Engineer: The target is a phage envelope protein from bacteria, possibly just one domain of it: MFTIAQIKEAHNKVKSGADFPKYIQDLINLGVIGYDTFVTDGHVEYFGSNNYRTTAKETYDTLAVATSANKERFIELLVMHQEGQTDYLTFCQQAAQCGIAQWTVNIIDKTCTYYDCNQNSILIEKIPL

The starting minibinder is: MTMVELIEEARRVVASGSPEERREAIRLAREALEKLEKSKSIWAYIYAGELEKLIEKLEEKDQ

Here is the predicted structure of the unmutated complex.
């Protein structure tokens, strides 16, 4: 089963955006189906077949996630982030303030789904891979 | 200008742009790449990859 060390090794090969499709293929070859990013502290759970999961440790101090989602505001901030206007920590802080508790990337289905604190799906995006 | 609009304009300039338009498109694309580096989102990586390919094509025609 794949390990965080293997995922990190694959990610380290990404020198530019042109390398990103290769990284996705490397994850697929490792058996990664997707990953969950948890907004409260930035830890990531990568998952594969047979309910396998492995966890990358938290990357920032705990954020308070709002108990009610604000979908319209979140979409505005998400687009700004995707356009390069905010760094990752800033985006996570904004997502927390908008009531987004986690998002799930499925590499096989090419989707990113954003969830509130009660696991309600707030937004589903198709990833243009 | 959004990243989608920037990419579409760069594609037009690859196909039919003047030398001056090609130089400006390269400048704008390189500025966008610096901005995208901070995002780490999947979309930022995808936009960056497309802009990098377009810069290569623009630089080929500028010769």

All structures and outcomes here are computed, not measured in experiments.

What does Ile46Thr do in the binder's third helix?

Analyst: Predicted affinity increases. Isoleucine rests against the target's Pro128 and Leu129. Threonine keeps the Pro128 contact and hydrogen-bonds to its backbone, while the binder's Ile42 gains contact with both residues. A smaller, polar side chain seems to suit this spot. This mutant becomes the reference, the design that further mutations build on.

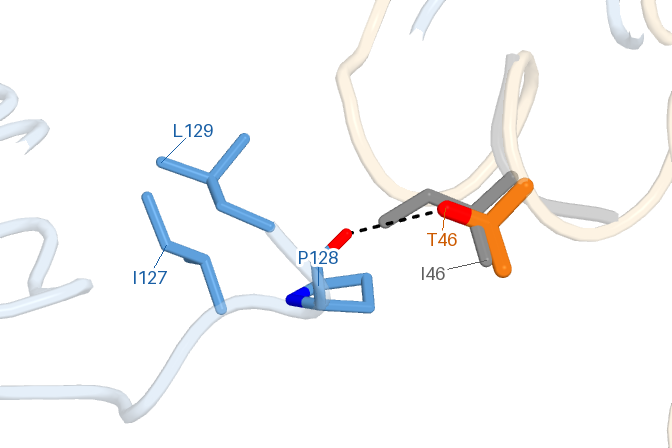
Ile46Thr near target Ile127, Pro128 and Leu129, with the old side chain gray, the new one orange and the target's residues blue. The close-ups each come from a single predicted structure, whose polar contacts are dashed; only those that persist from model to model count as bonds in the text.

Engineer: And Leu36Ile, in the second helix?

Analyst: It is a much poorer predicted binder. Leucine lies against the target's Glu83, whereas the mutant has no reliable bound arrangement. Isoleucine branches closer to the backbone and may fit badly here.

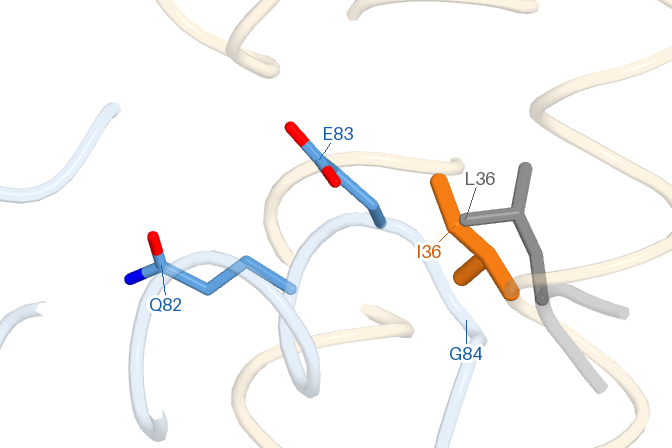
Leu36Ile beside target Gln82, Glu83 and Gly84.

Engineer: What about Ile42Pro, early in the third helix?

Analyst: Predicted affinity decreases sharply. Isoleucine spans a hydrophobic patch formed by the target's Phe20, Val105, Ile127, Pro128 and Leu129. Proline reaches only Phe20 and Ile127, so it probably leaves the patch underfilled.

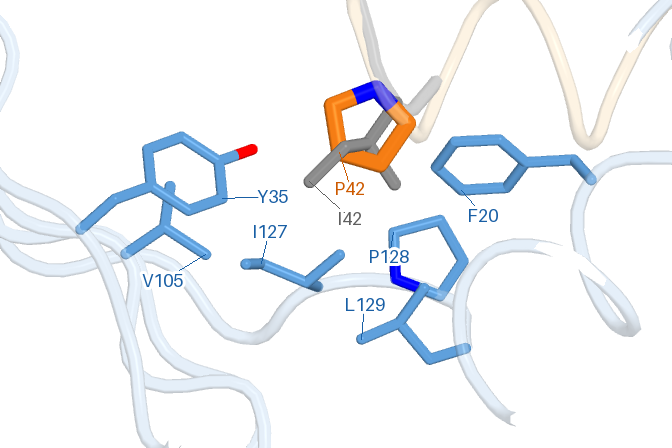
Ile42Pro among target Phe20, Val105, Ile127, Pro128 and Leu129.

Engineer: How does Thr2Ser, near the N-terminus, fare with Glu37Met in the second helix?

Analyst: Predicted affinity is higher, and both mutations carry forward. Either residue at position 2 only grazes the target's Glu83. Glu37 has no lasting contact, but methionine's flexible, nonpolar chain reaches the target's Ser16. The binder's Ala44 and Tyr47 also engage the target's Gln82, while its Met3 and Lys38 lose contacts. Neither mutation can be credited alone.

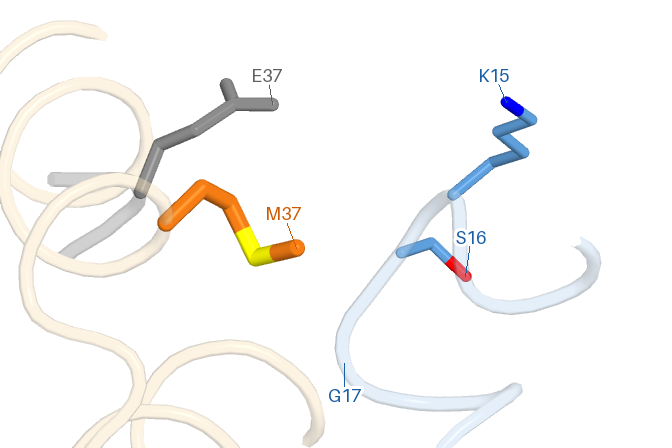
Glu37Met near target Lys15, Ser16 and Gly17.

Engineer: And Leu33Ile with Lys35Met, both in the second helix?

Analyst: The pair gives a better predicted binder and the new reference. Position 33 stays off the target, and position 35 only brushes the target's Gly84, before and after. The binder's Met3 regains a backbone hydrogen bond to the target's Glu83, but the mutated residues' own contacts explain little.

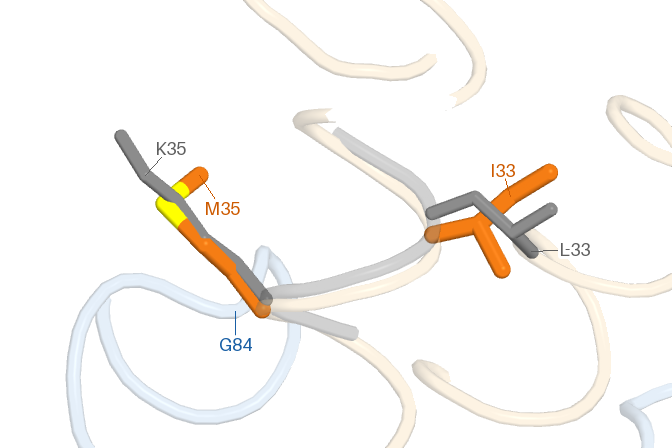
Lys35Met and Leu33Ile, with target Gly84.

Engineer: What happens with Tyr45Met in the third helix?

Analyst: Predicted affinity is lower. Tyrosine covers the target's Val14 and Phe20, while methionine keeps only Phe20. The binder's Glu52 gains a hydrogen bond to the target's Ser16, which apparently cannot make up for losing the broad ring.

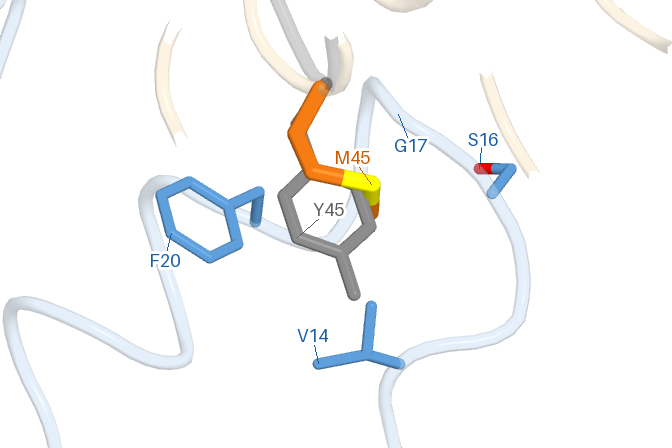
Tyr45Met near target Val14, Ser16, Gly17 and Phe20.

Engineer: Suppose Tyr45Met comes with Ser39Ala, at the end of the second helix?

Analyst: Predicted affinity decreases steeply, and the mutant has no dependable placement on the target. In the reference, Ser39 hydrogen-bonds to the target's His81 through both backbone and side chain. Removing its hydroxyl along with the Tyr45 ring may weaken both sites too much at once.

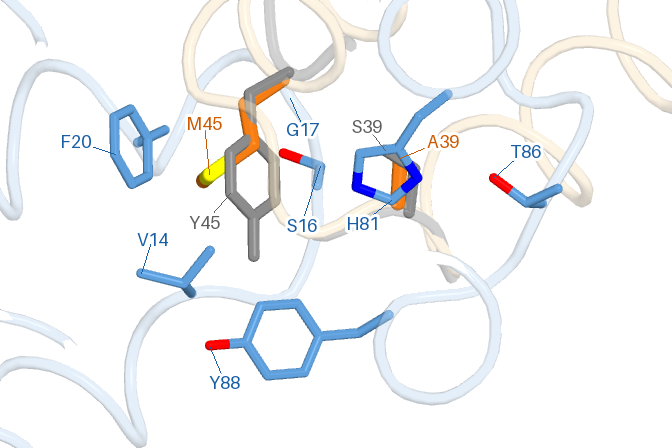
Ser39Ala and Tyr45Met laid onto the reference's pose, near target Val14, Phe20 and His81.

Engineer: What if Thr46Ile restores the starting residue?

Analyst: That makes a far poorer predicted binder. Isoleucine keeps the contact with the target's Pro128 and adds Phe20, but the binder's Ile42 loses Pro128, and its Ser39 loses a hydrogen bond to the target's His81 backbone. The extra bulk may displace better contacts.

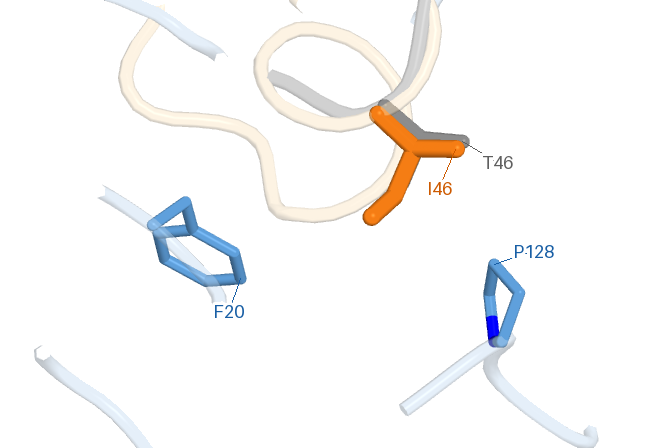
Thr46Ile beside target Phe20 and Pro128.

Engineer: How about Ile42Trp with Tyr47Phe, both in the third helix?

Analyst: Predicted affinity is much lower. Tryptophan keeps isoleucine's partners, adds the target's Ile24 and Ile107, and hydrogen-bonds to the target's Tyr35. Either ring at position 47 merely skims the target's Gln82 and Glu83. However, the binder's Ser39 loses a hydrogen bond to His81 on the target, and its Tyr45 loses Val14. The large indole may shift the binder, though the mutations' effects cannot be separated.

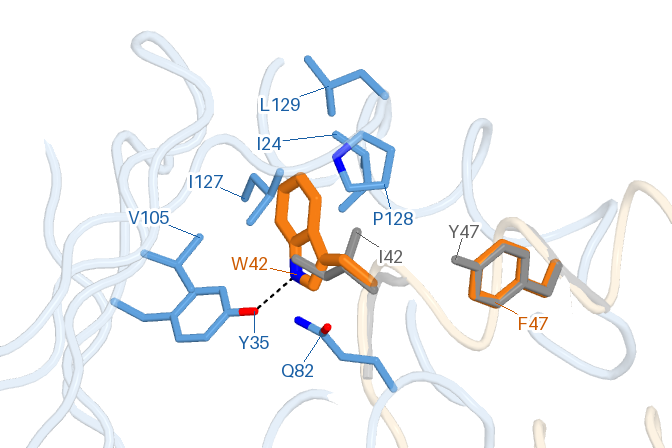
Ile42Trp and Tyr47Phe with target Ile24, Tyr35, Gln82, Val105 and Ile127.

Engineer: And Glu52Ser, farther along that helix?

Analyst: There is a large decrease in predicted affinity. Glutamate lies against the target's Ser16 and hydrogen-bonds to the backbone of Gly17 and Ala18. Serine hardly reaches those last two, and is probably too short to replace the carboxylate. The binder's Ser39 also loses hydrogen bonds to the target's His81.

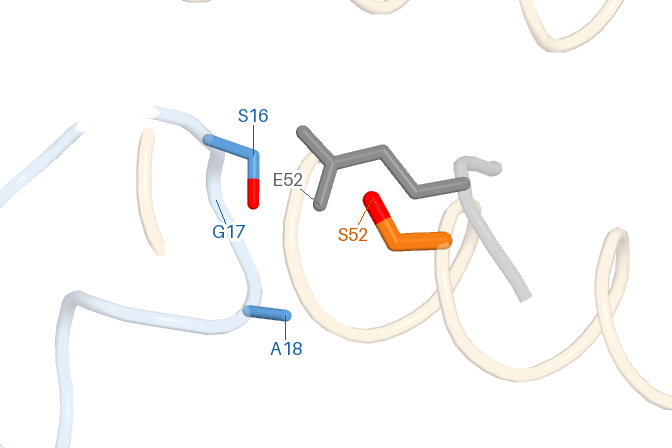
Glu52Ser near target Ser16, Gly17 and Ala18.

Engineer: What does Ser39Leu do?

Analyst: The mutant is a much poorer predicted binder, with no convincing docked structure. Leucine cannot make serine's side-chain hydrogen bonds to the target's His81, and it may be too bulky for the space.

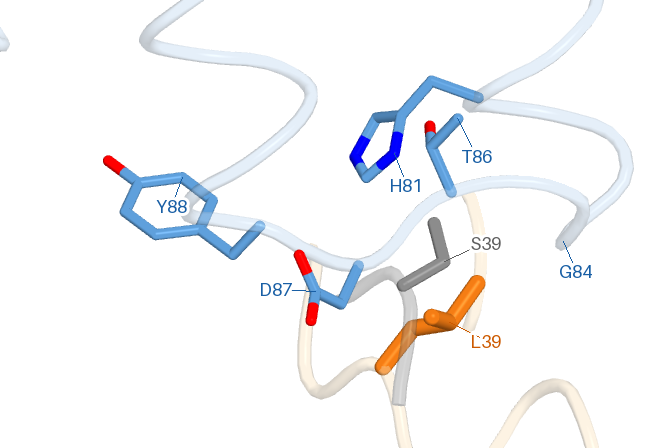
Ser39Leu near target His81, Gly84, Thr86 and Tyr88.

Engineer: And Lys40Leu, in the loop before the third helix, together with Glu52Phe?

Analyst: Predicted affinity is far lower, and the binding position becomes uncertain. Lys40 normally leans on the target's Tyr88. Phenylalanine cannot reproduce Glu52's hydrogen bonds to the target backbone, a plausible cause, although Lys40Leu may contribute.

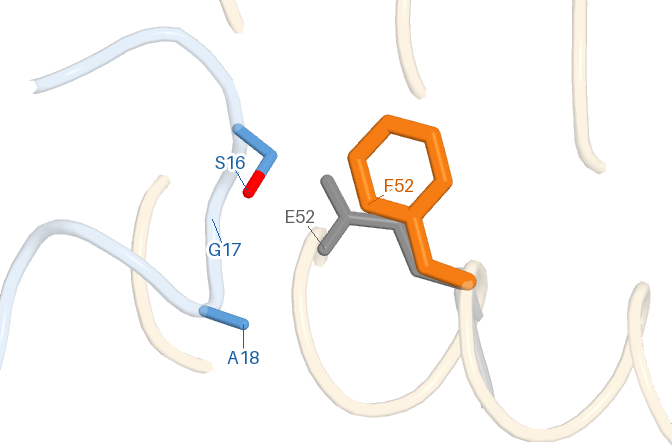
Glu52Phe laid onto the reference's pose, beside target Ser16, Gly17 and Ala18.

Engineer: What about Ile42Val with Ala48Val, also in the third helix?

Analyst: Predicted affinity decreases greatly. The shorter Val42 loses the target's Val105, while Val48 presses on the target's Gly17, which alanine only grazes. The binder's Met37 loses Ser16 on the target, and its Ser39 loses hydrogen bonds to His81. Underfilling one site or crowding the other could be responsible.

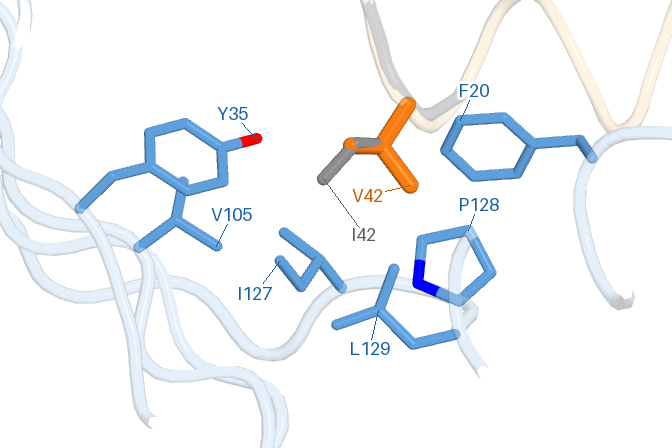
Ile42Val among target Phe20, Val105, Ile127, Pro128 and Leu129.

Engineer: How does Tyr45Trp compare?

Analyst: It is a far poorer predicted binder. Tryptophan keeps the target's Phe20 but trades Val14 for His11 and Tyr23. The binder's Lys38 and Ser39 lose hydrogen bonds to the target backbone at Tyr88 and His81, respectively. Methionine also loses Val14, suggesting that tyrosine's particular shape matters.

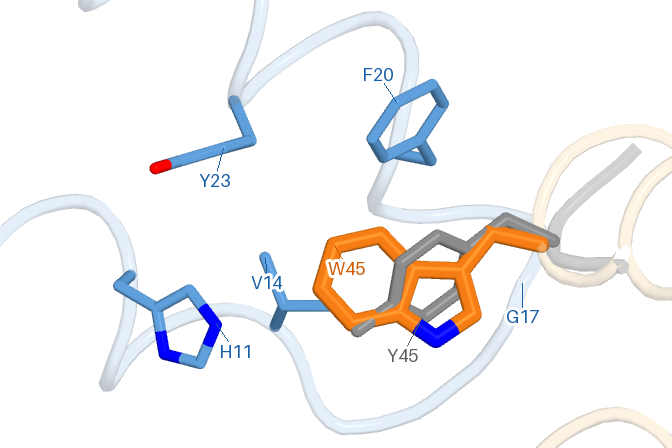
Tyr45Trp near target His11, Val14, Phe20 and Tyr23.

Engineer: And Ser39Glu with Glu52Asp?

Analyst: Predicted affinity is much lower, and no trustworthy complex emerges. Glutamate puts length and charge where serine meets the target's His81. Aspartate keeps the charge at position 52 but may fall short of the target's Gly17 and Ala18. Either could be at fault.

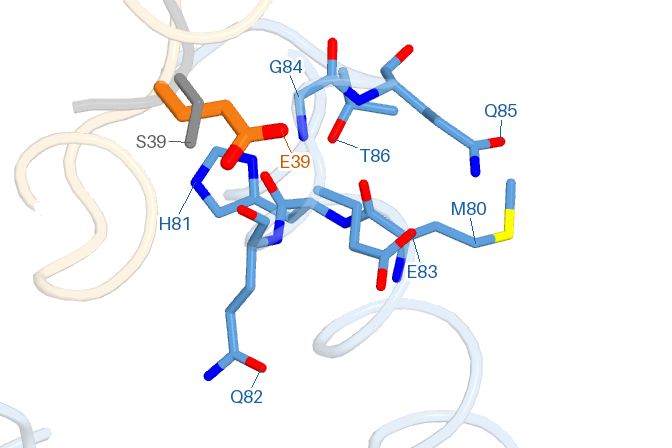
Ser39Glu laid onto the reference's pose, near target His81, Gln82, Gly84 and Thr86.

Engineer: What if Met35Lys puts the original lysine back?

Analyst: Predicted affinity increases, making this the reference. Both residues just brush the target's Gly84, and the binder's Met3 loses its hydrogen bond to the target's Glu83, so the contacts do not explain the gain. It hints that Leu33Ile was the useful half of the earlier pair.

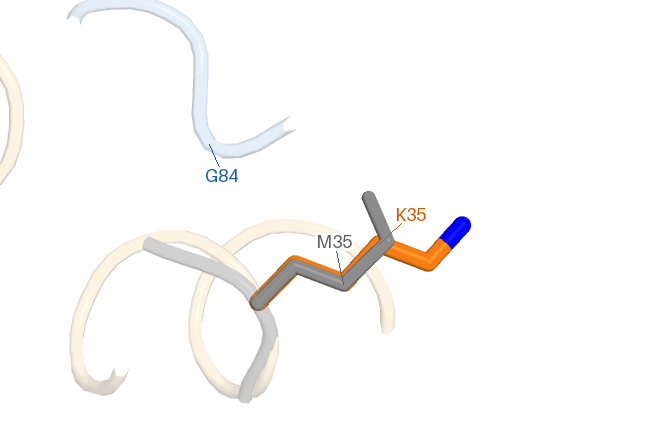
Met35Lys beside target Gly84.

Engineer: What does Trp43Arg do in the third helix?

Analyst: Predicted affinity is essentially unchanged, so tryptophan stays. Arginine keeps the contacts with the target's Gln82 and Pro128, adding a salt bridge to Glu125 and a hydrogen bond to the Lys126 backbone. The cost of pulling these polar groups out of water may cancel the benefit.

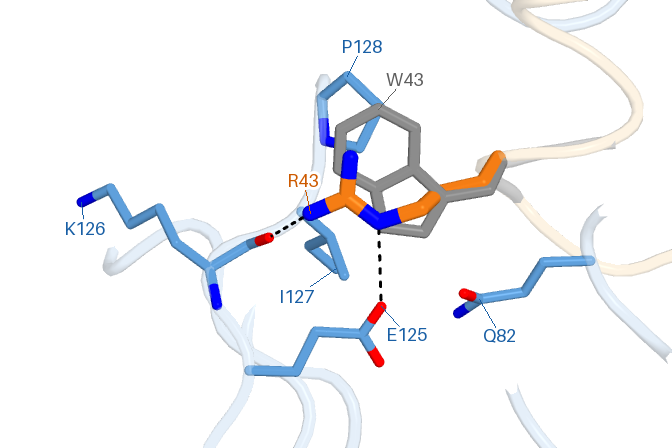
Trp43Arg near target Gln82, Glu125, Lys126 and Pro128.

Engineer: And Tyr45Met, now that the reference has Lys35?

Analyst: Here predicted affinity decreases sharply. Methionine again keeps the target's Phe20 and loses Val14. The binder's Lys38 also loses its backbone hydrogen bond with the target's Tyr88, which may explain the larger penalty.

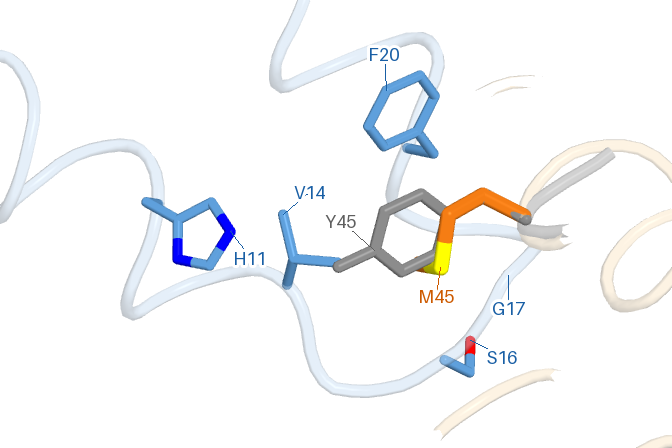
Tyr45Met beside target His11, Val14, Ser16 and Phe20.

Engineer: What about Ser39Ala together with Trp43Arg?

Analyst: Predicted affinity stays about level, and the reference stands. Alanine keeps only the hydrogen bond from its own backbone to the target's His81, while arginine again engages the target's Glu125 and Lys126. The serine hydroxyl is thus dispensable, at least alongside Arg43, which suggests that small size matters more at position 39.

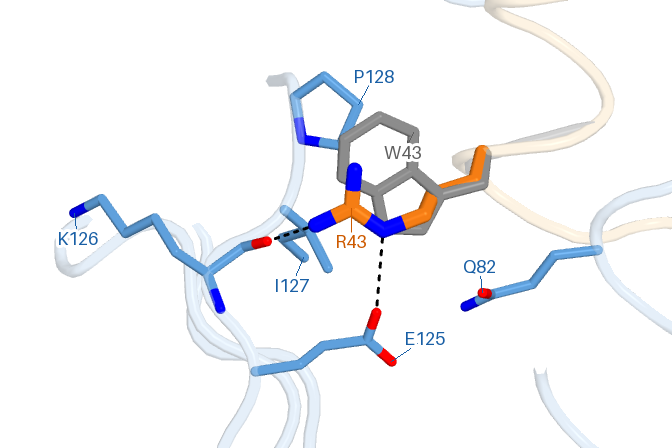
Trp43Arg with target Gln82, Glu125, Lys126 and Pro128.

Engineer: Which design comes out best overall?

Analyst: The one carrying Thr2Ser, Leu33Ile, Glu37Met and Ile46Thr. It is a much better predicted binder than the start, with a confidently modelled interface: MSMVELIEEARRVVASGSPEERREAIRLAREAIEKLMKSKSIWAYTYAGELEKLIEKLEEKDQ

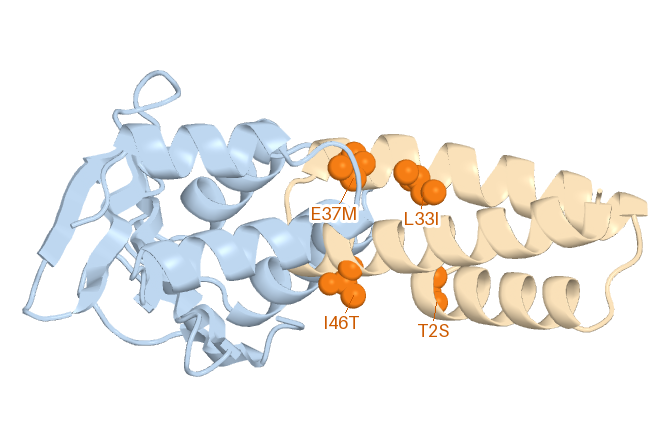
The whole final complex, with the target pale blue, the binder pale orange and side chains that differ from the start as orange spheres.

Engineer: So what does this target want from a binder?

Analyst: The predictions favor a medium-sized hydrophobic residue, isoleucine, at binder position 42, filling the target's patch around Phe20, Val105 and Ile127. They favor tyrosine at 45 over the target's Val14 and Phe20, threonine at 46 beside Pro128, and leucine at 36 against Glu83. Position 52 appears to need glutamate's reach to the target backbone at Gly17 and Ala18, and position 39 a small residue beside His81. Position 43 accepts tryptophan or arginine. Met37 and Ile33 come with gains, though neither is tested alone.

The predictions argue against bulk at 39, isoleucine at 36 or 46, proline at 42, methionine or tryptophan at 45, and shortening Glu52. Extra contacts at one position are no reason to keep a mutation when the neighboring hydrogen bonds and packing are lost.